Mutating an antibody Fv against the enamine deaminase RidA

An arginine on one helix of the target, RidA from an unclassified deltaproteobacterium, drew in both chains of the starting antibody: VL met it with glutamates, and VH with a histidine and a tryptophan. All structures and binding changes here were computed, not measured.

Target: MAKKDVLKPAKVWNTQHLSFSQGIAVKGGSSLIFVAGQAAFDKDGKVVGKGDIALQTRVTFDNIKAVLGSGGASLEDVVRITVYLTDIRHMPAMQRVRAEYFSGNYPASTGVQVSCLAHEDLLVEIDAIAVI

Starting design: VH: QVQLQQSDAELVKPGASVKISCKASGYDFTYYPMHWVKQKPEQGLEWIGYIFPRMDKIKYNEKFKGKATLTADKSSSTAYMQLNSLTSEDSAVYFCKMWSIEYWGQGTTLTVSS VL: DIVMTQSQKFMSTSLGNRVSVTCKASQNIMGIFAWFQQKPGQSPKTLIYSALLRHSGVPDRFTGSGSGTDFTLTINNVQSEDLAEYFCQQELSPPETFGGGTKLEIK

Predicted complex (target, then binder):
């Protein structure tokens, strides 16, 4: 089982009140899991939660959880995510949902705005890296 | 079409316990955390905590640990808050609310009187 | 705990005027913040979420602004139905604290 240590640098902006970590150090572990970018698609490939960033983010994290589960991992094993938004003003809602889905040892994270995602109704896409 | 229906007002004696319910309809109950908020007459709002059924996660305001216990029944889409060892300081209106589409219950008035 | 301060407890205005309700957070909350309206005898109603975004069904005359620690709810063209108390809340970290409220009176 991989051991994850949250890095808490004194010389970098203190974000411990936010739902991401500045860095994760990993020792041990035998497998890396790379989760393809997930979005608010249901099982049939239909976008759910049109216009609703919070619901789309919840569905996205549920899809990440499902992919991890097929590889024997859980959200607790995630060490890094990258968040792609179509509108940066959605960042607060995404961060709030992220806090609901993770248990306090948050992954390292990058959040950026992009012009569009693979479907015009998508507001968010998130990929992940996990270690088990 | 989303509705949060709370249980009726309660009048109880000091030292008792009470369990307030919040029945949700019009959405998938498990997808959204249910929050609880306290409001005393002519005072502000205090966040009590939330329960997130999909993740089996509960968070409490430290001030309410031991006072409040949050539970949920997924089959009936109902959240509950139990308040223990009641005192006059617990007399308030208690609201449930859900975040995302931001609906509030109608409130449950609790009066603790000897 | 993050302290939310609404320094104006009362405000009075006339119909058609513009008013601004302010809220200050004790630390940067990254816009994870909402404004609520509570009319007498009613439960609260969300007006603004994520600091800037109007909730569904909320009139255009309500706008949110600010970032970091300083947030403002602006009500343009005040109507009689805007008689209410207005609360802010940070939603970033537990406890998800509220401001003390600002009561708007309409002359």
């Amino acid at each position: 089982m991989a051991k994850k240590d949250v890095l808490k640098p004194a010389k970098v902006w203190n974000t411990q009140h936010l739902s991401f970590s500045q860095g994760i150090a990993v020792k041990g572990g035998s497998s890396l899991i790379f989760v393809a970018g997930q979005a608010a698609f249901d099982k049939d490939g239909k976008v759910v939660g049109k216009g609703d960033i919070a619901l789309q983010t919840r569905v996205t994290f549920d899809n990440i959880k499902a992919v991890l589960g097929s590889g024997g991992a859980s959200l607790e094993d995630v060490v890094r995510i990258t968040v792609y938004l179509t509108d940066i003003r959605h960042m607060p809602a995404m961060q709030r949902v992220r806090a609901e889905y993770f248990s306090g040892n948050y992954p390292a994270s990058t959040g950026v705005q992009v012009s569009c995602l693979a479907h015009e109704d998508l507001l968010v896409e998130i990929d992940a890296i996990a270690v088990i | 079409q989303v509705q949060l229906q709370q249980s009726d007002a309660e009048l109880v004696k000091p030292g008792a316990s009470v369990k307030i319910s919040c029945k949700a309809s019009g959405y998938d109950f498990t997808y959204y955390p249910m929050h609880w908020v306290k409001q005393k007459p002519e005072q502000g709002l205090e966040w009590i905590g939330y329960i997130f059924p999909r993740m089996d996660k509960i968070k409490y305001n430290e001030k309410f640990k031991g006072k409040a216990t949050l539970t949920a029944d997924k089959s009936s889409s109902t959240a509950y808050m139990q308040l223990n060892s009641l005192t006059s300081e617990d007399s308030a209106v208690y609201f449930c609310k859900m975040w995302s589409i931001e609906y509030w219950g109608q409130g449950t008035t609790l009066t603790v009187s000897s | 705990d993050i302290v939310m301060t609404q320094s104006q407890k009362f405000m009075s205005t006339s119909l058609g005027n513009r008013v601004s309700v302010t809220c200050k957070a004790s630390q940067n909350i990254m816009g994870i913040f909402a404004w609520f309206q509570q009319k007498p005898g009613q439960s609260p109603k969300t007006l603004i979420y994520s600091a800037l975004l109007r909730h569904s069904g909320v009139p255009d005359r309500f706008t949110g602004s600010g970032s970091g620690t300083d947030f403002t709810l602006t009500i343009n063209n005040v109507q009689s139905e805007d008689l209410a108390e207005y609360f802010c809340q940070q939603e970033l970290s537990p406890p998800e604290t509220f401001g003390g409220g600002t009561k708007l009176e309409i002359k």

Numbering runs sequentially along each chain. Binder residues carry VH or VL, and all others belong to the target, including that arginine, Arg96.

Step 1 introduced VH Ile101Leu, and the prediction was looser binding than the start. The isoleucine, in CDR-H3, had only grazed Asp52. The variant could not be placed reliably, so contacts did not explain the loss, and the starting design stayed.

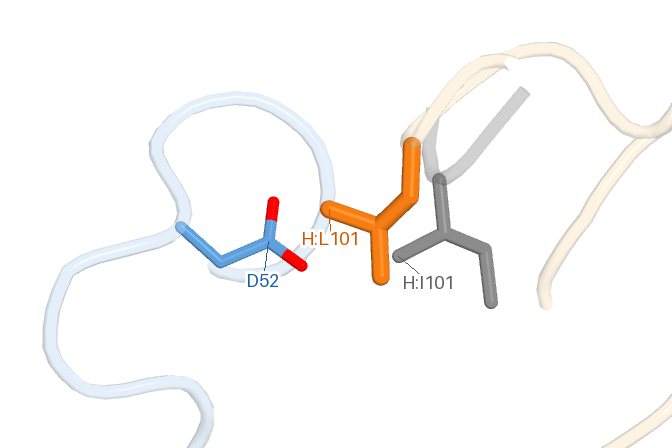
VH Ile101Leu near Asp52, with the old side chain gray, the new one orange and the target blue. Throughout, dashed lines are the polar contacts of just the one model drawn; the description keeps to bonds found in a majority of the models.

Step 2 paired VH Lys57Asn with VL Gln27Ile and was predicted to strengthen binding. In CDR-H2, the lysine had hydrogen-bonded to the backbone of Ala99, Glu100 and Phe102, whereas the shorter asparagine reached only Glu100. In CDR-L1, isoleucine packed against His17, which glutamine had merely brushed. VL Ile2 and VL Ser93 also engaged His17, though VL Asn28 lost its bond there. Better enclosure of this ring may have helped, but the mutations were not separated. Both were kept.

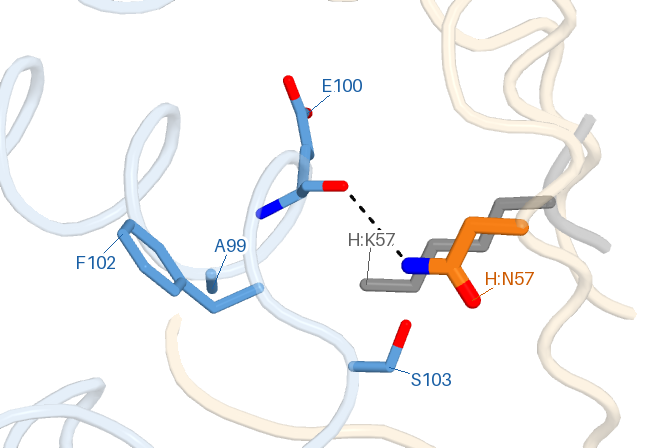
VH Lys57Asn beside Ala99, Glu100, Phe102 and Ser103.

After VH Arg54Gly, VL Phe33Leu and VL His55Lys in step 3, the binder showed a large loss in predicted affinity relative to the best design so far. The CDR-H2 arginine had formed a salt bridge with Asp62, which glycine cannot do, while neither VL residue had steadily touched the target. That made the glycine a suspect, though no dependable pose supported the idea. All were dropped.

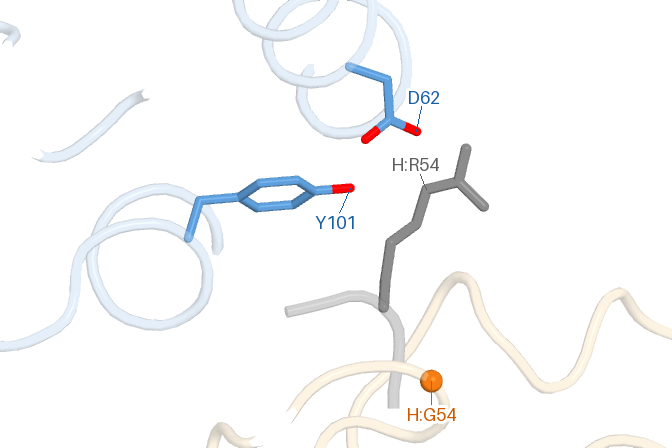
VH Arg54Gly laid onto the earlier design's pose, with Asp62 and Tyr101.

Step 4 brought in VH Met55Leu and VH Trp99Ile, and modelled binding loosened. The methionine had lain against Lys65, Leu75 and Tyr101, and the CDR-H3 tryptophan had spanned Ala54, Ala93, Arg96 and Val97. Isoleucine probably could not cover so broad a patch, but the new pose was uncertain and either mutation could have been responsible. Neither was kept.

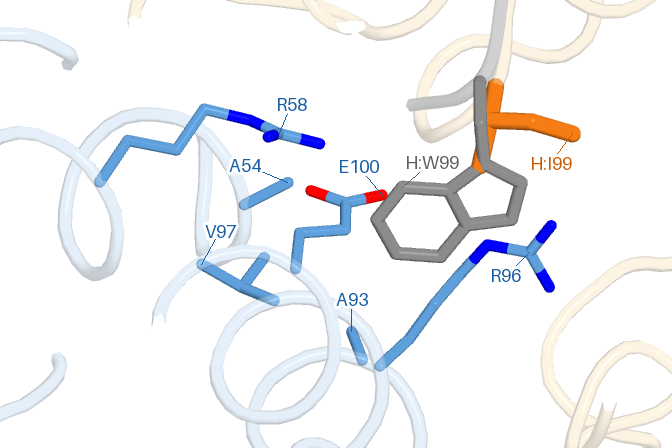
VH Trp99Ile among Ala54, Ala93, Arg96 and Val97.

Step 5, VH Tyr32Phe with VH Arg54Trp, was predicted to weaken binding greatly. The first mutation took the hydroxyl off a CDR-H1 ring resting on Arg58. The second replaced the charged partner of Asp62 with a bulky neutral ring. No trustworthy pose emerged, and the pair was discarded. As in step 3, disturbing the Asp62 contact was a plausible but unisolated cause.

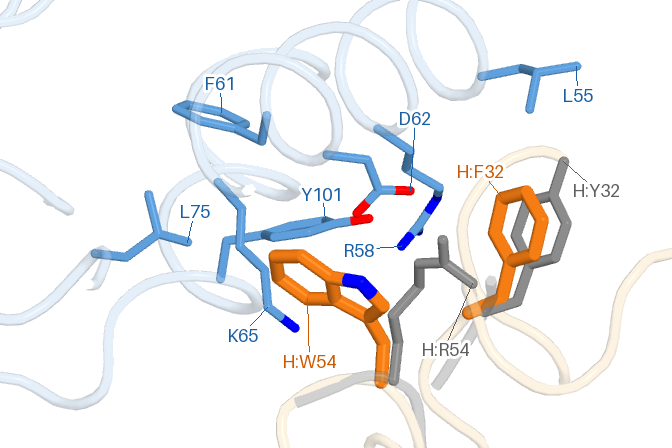
VH Arg54Trp and VH Tyr32Phe overlaid on the earlier design's pose, near Leu55, Arg58, Asp62 and Tyr101.

After VH Asn57Arg in step 6, computed affinity was about level with the best design so far. Arginine kept the bond to the Glu100 backbone, added one to the Phe102 backbone and leaned on Ser103. Elsewhere, Arg96 lost its hydrogen bond with VH His35 and had the like charge of VH Lys97 close by, which may have offset the longer reach. Asparagine stayed.

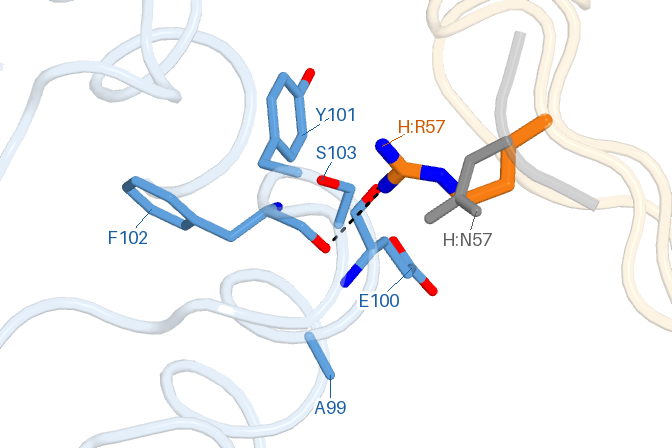
VH Asn57Arg alongside the stretch from Ala99 to Ser103.

Step 7 introduced VH Met55Leu alone, and predicted binding was looser. Leucine still touched Tyr101 but not Lys65 or Leu75, and the hydrogen bond from VH Tyr31 to Asp62 also disappeared. The longer, unbranched methionine seemed to fit better and was retained. This also meant that the loss in step 4 could not be pinned on removing the tryptophan.

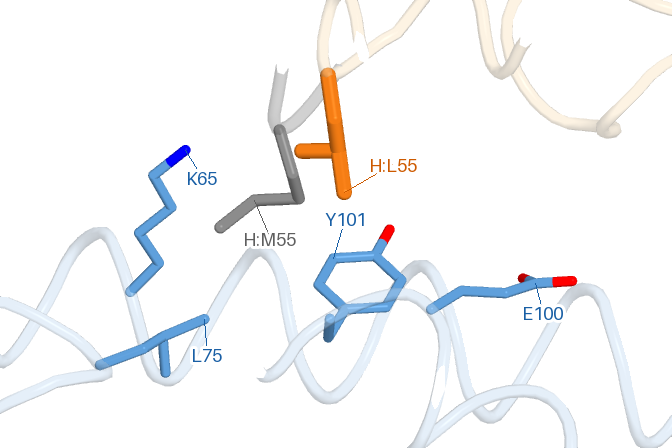
VH Met55Leu with Lys65, Leu75, Glu100 and Tyr101.

Step 8 combined VH Tyr32Trp, VH His35Tyr and VL Ile32Gln, and was predicted to leave binding about unchanged. The tryptophan reached Leu55 as well as Arg58, and the new tyrosine hydrogen-bonded to Glu100 as well as Arg96. The glutamine held on to Pro92 but gave up Gln95, while Arg58 lost hydrogen bonds with VH Tyr31 and VH Ser100. Gains and losses apparently balanced, and none of the mutations went forward.

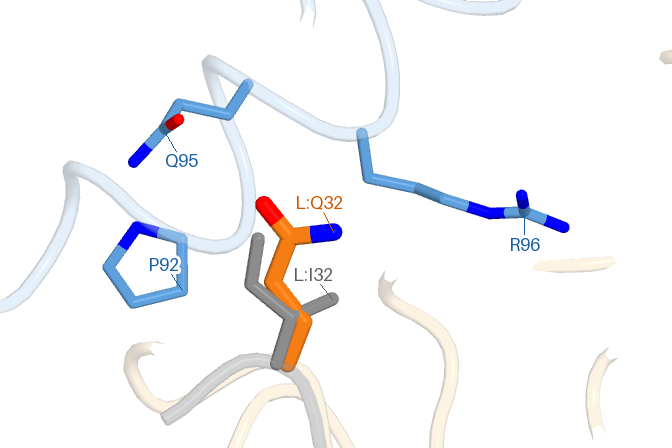
VL Ile32Gln facing Pro92, Gln95 and Arg96.

After VL Leu92Ala in step 9, the binder showed a large gain in predicted affinity over the best design so far. The CDR-L3 leucine had pressed against His17 and Leu18, which alanine scarcely reached. Meanwhile VL Asn28 settled against Trp13 and recovered its backbone hydrogen bond to His17, although VL Ser93 lost its own and VH Met55 left Lys65 and Leu75. The leucine may have crowded this target loop, keeping CDR-L1 from seating. Alanine was carried forward.

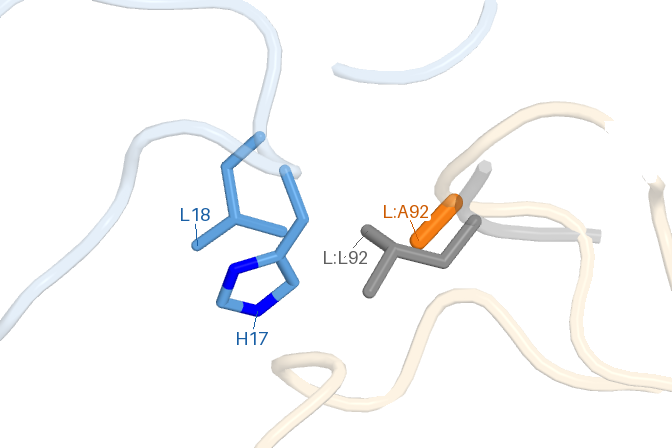
VL Leu92Ala next to His17 and Leu18.

With VH Tyr32Ser in step 10, modelled binding held roughly steady. Serine gave up most of the ring's contact with Arg58, and neighboring VH Tyr31 lost its hydrogen bond to Asp62. Neither interaction therefore looked essential in this setting. The tyrosine remained.

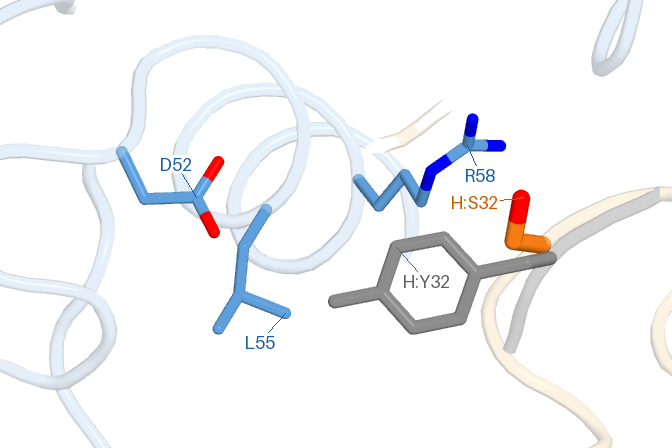
VH Tyr32Ser near Asp52, Leu55 and Arg58.

Step 11, VH Tyr31Lys with VL Met30Asn, was predicted to weaken binding sharply. The CDR-H1 tyrosine had covered Leu55, Arg58, Val59 and Asp62, with hydrogen bonds to Arg58 and Asp62. Lysine only skimmed Arg58, whose positive charge it shares. In CDR-L1, asparagine kept Leu18 and bonded to Gln95 but lost the methionine's contact with Trp13. Lost packing at either site could have been the cause, and both mutations were rejected.

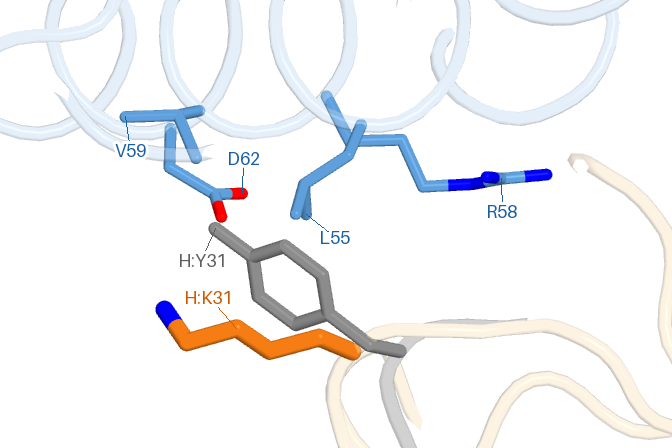
VH Tyr31Lys opposite Leu55, Arg58, Val59 and Asp62.

After VH Arg54His, VH Ser100Asp and VH Ile101Leu in step 12, computed affinity rose above that of the best design so far. Histidine traded the Asp62 salt bridge for a hydrogen bond and packed against Tyr101. In CDR-H3, aspartate turned the serine's hydrogen bond with Arg58 into a salt bridge. The leucine, unfavorable alone in step 1, made no steady contact, so the other mutations seemed likelier contributors, though neither was isolated. All three were kept.

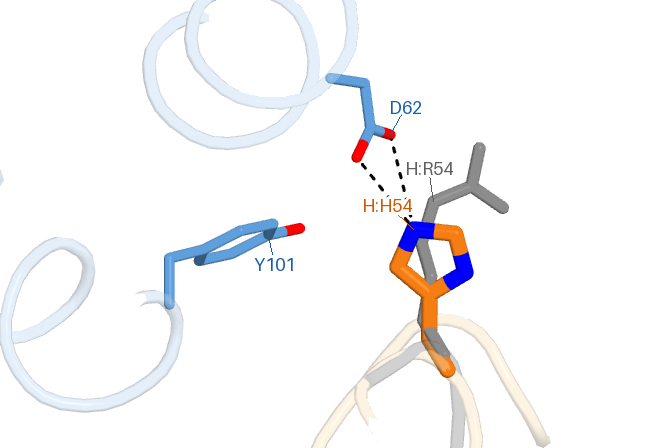
VH Arg54His with Asp62 and Tyr101.

Step 13 introduced VH Asn57Lys and VL Phe33Leu, and predicted binding stayed much the same. Lysine regained its backbone bonds to Ala99 and Phe102, while the VL position remained out of steady contact. As in step 6, extra bonds here brought no clear benefit, perhaps because ordering a long side chain has a cost. Neither mutation was adopted.

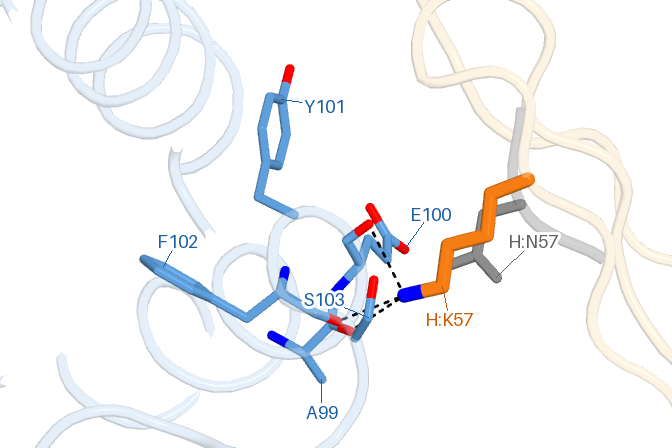
VH Asn57Lys beside the segment from Ala99 to Ser103.

Step 14, VL Phe33Leu alone, was predicted to leave binding essentially unchanged. Neither side chain at this CDR-L1 position steadily touched the target, and a new bond from VL Ser50 to the Ala93 backbone made no evident difference. The mutation thus seemed an unlikely cause of the loss in step 3. Phenylalanine stayed.

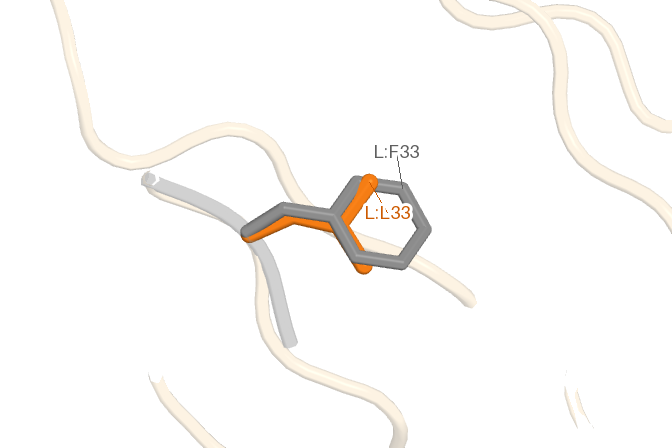
VL Phe33Leu, with no target residue close enough to draw.

The best design overall came from step 12 and was predicted to bind far better than the start, with a confidently modelled interface. It carried VH Arg54His, VH Lys57Asn, VH Ser100Asp, VH Ile101Leu, VL Gln27Ile and VL Leu92Ala.

Final design: VH: QVQLQQSDAELVKPGASVKISCKASGYDFTYYPMHWVKQKPEQGLEWIGYIFPHMDNIKYNEKFKGKATLTADKSSSTAYMQLNSLTSEDSAVYFCKMWDLEYWGQGTTLTVSS VL: DIVMTQSQKFMSTSLGNRVSVTCKASINIMGIFAWFQQKPGQSPKTLIYSALLRHSGVPDRFTGSGSGTDFTLTINNVQSEDLAEYFCQQEASPPETFGGGTKLEIK

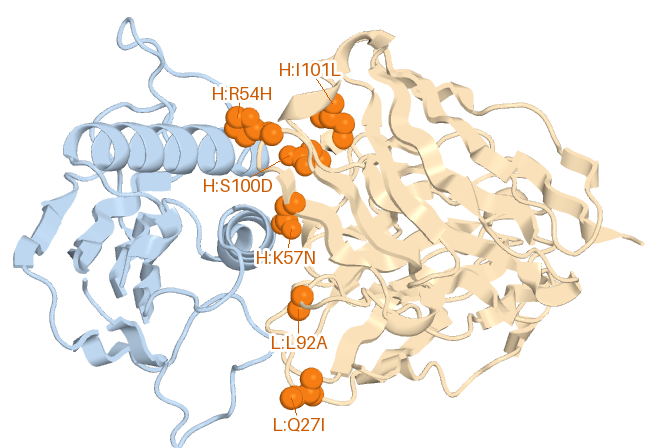
The final complex, with the target pale blue, the binder pale orange and side chains that differ from the start as orange spheres.

The predictions favored a binder that matched the charges on the target's helices and covered the surface around them. Arg96 sat among VL Glu96, VL Glu91, VH His35 and the broad ring of VH Trp99. Arg58 and Asp62 were served by aromatic VH Tyr31, acidic VH Asp100 and a hydrogen-bond donor at VH position 54, although these were only changed alongside other mutations. Beside Tyr101, methionine was preferred to leucine at VH position 55. The loop bearing Trp13, His17 and Leu18 appeared to suit nonpolar VL Ile27 and VL Met30, and the clearest single predicted gain came from a small side chain at VL position 92. VH positions 32 and 57 and VL position 33 tolerated change. The predictions argued against leucine's bulk at VL position 92, and against combinations that put glycine or tryptophan opposite Asp62 or replaced VH Tyr31 and VL Met30 with charged or small polar side chains.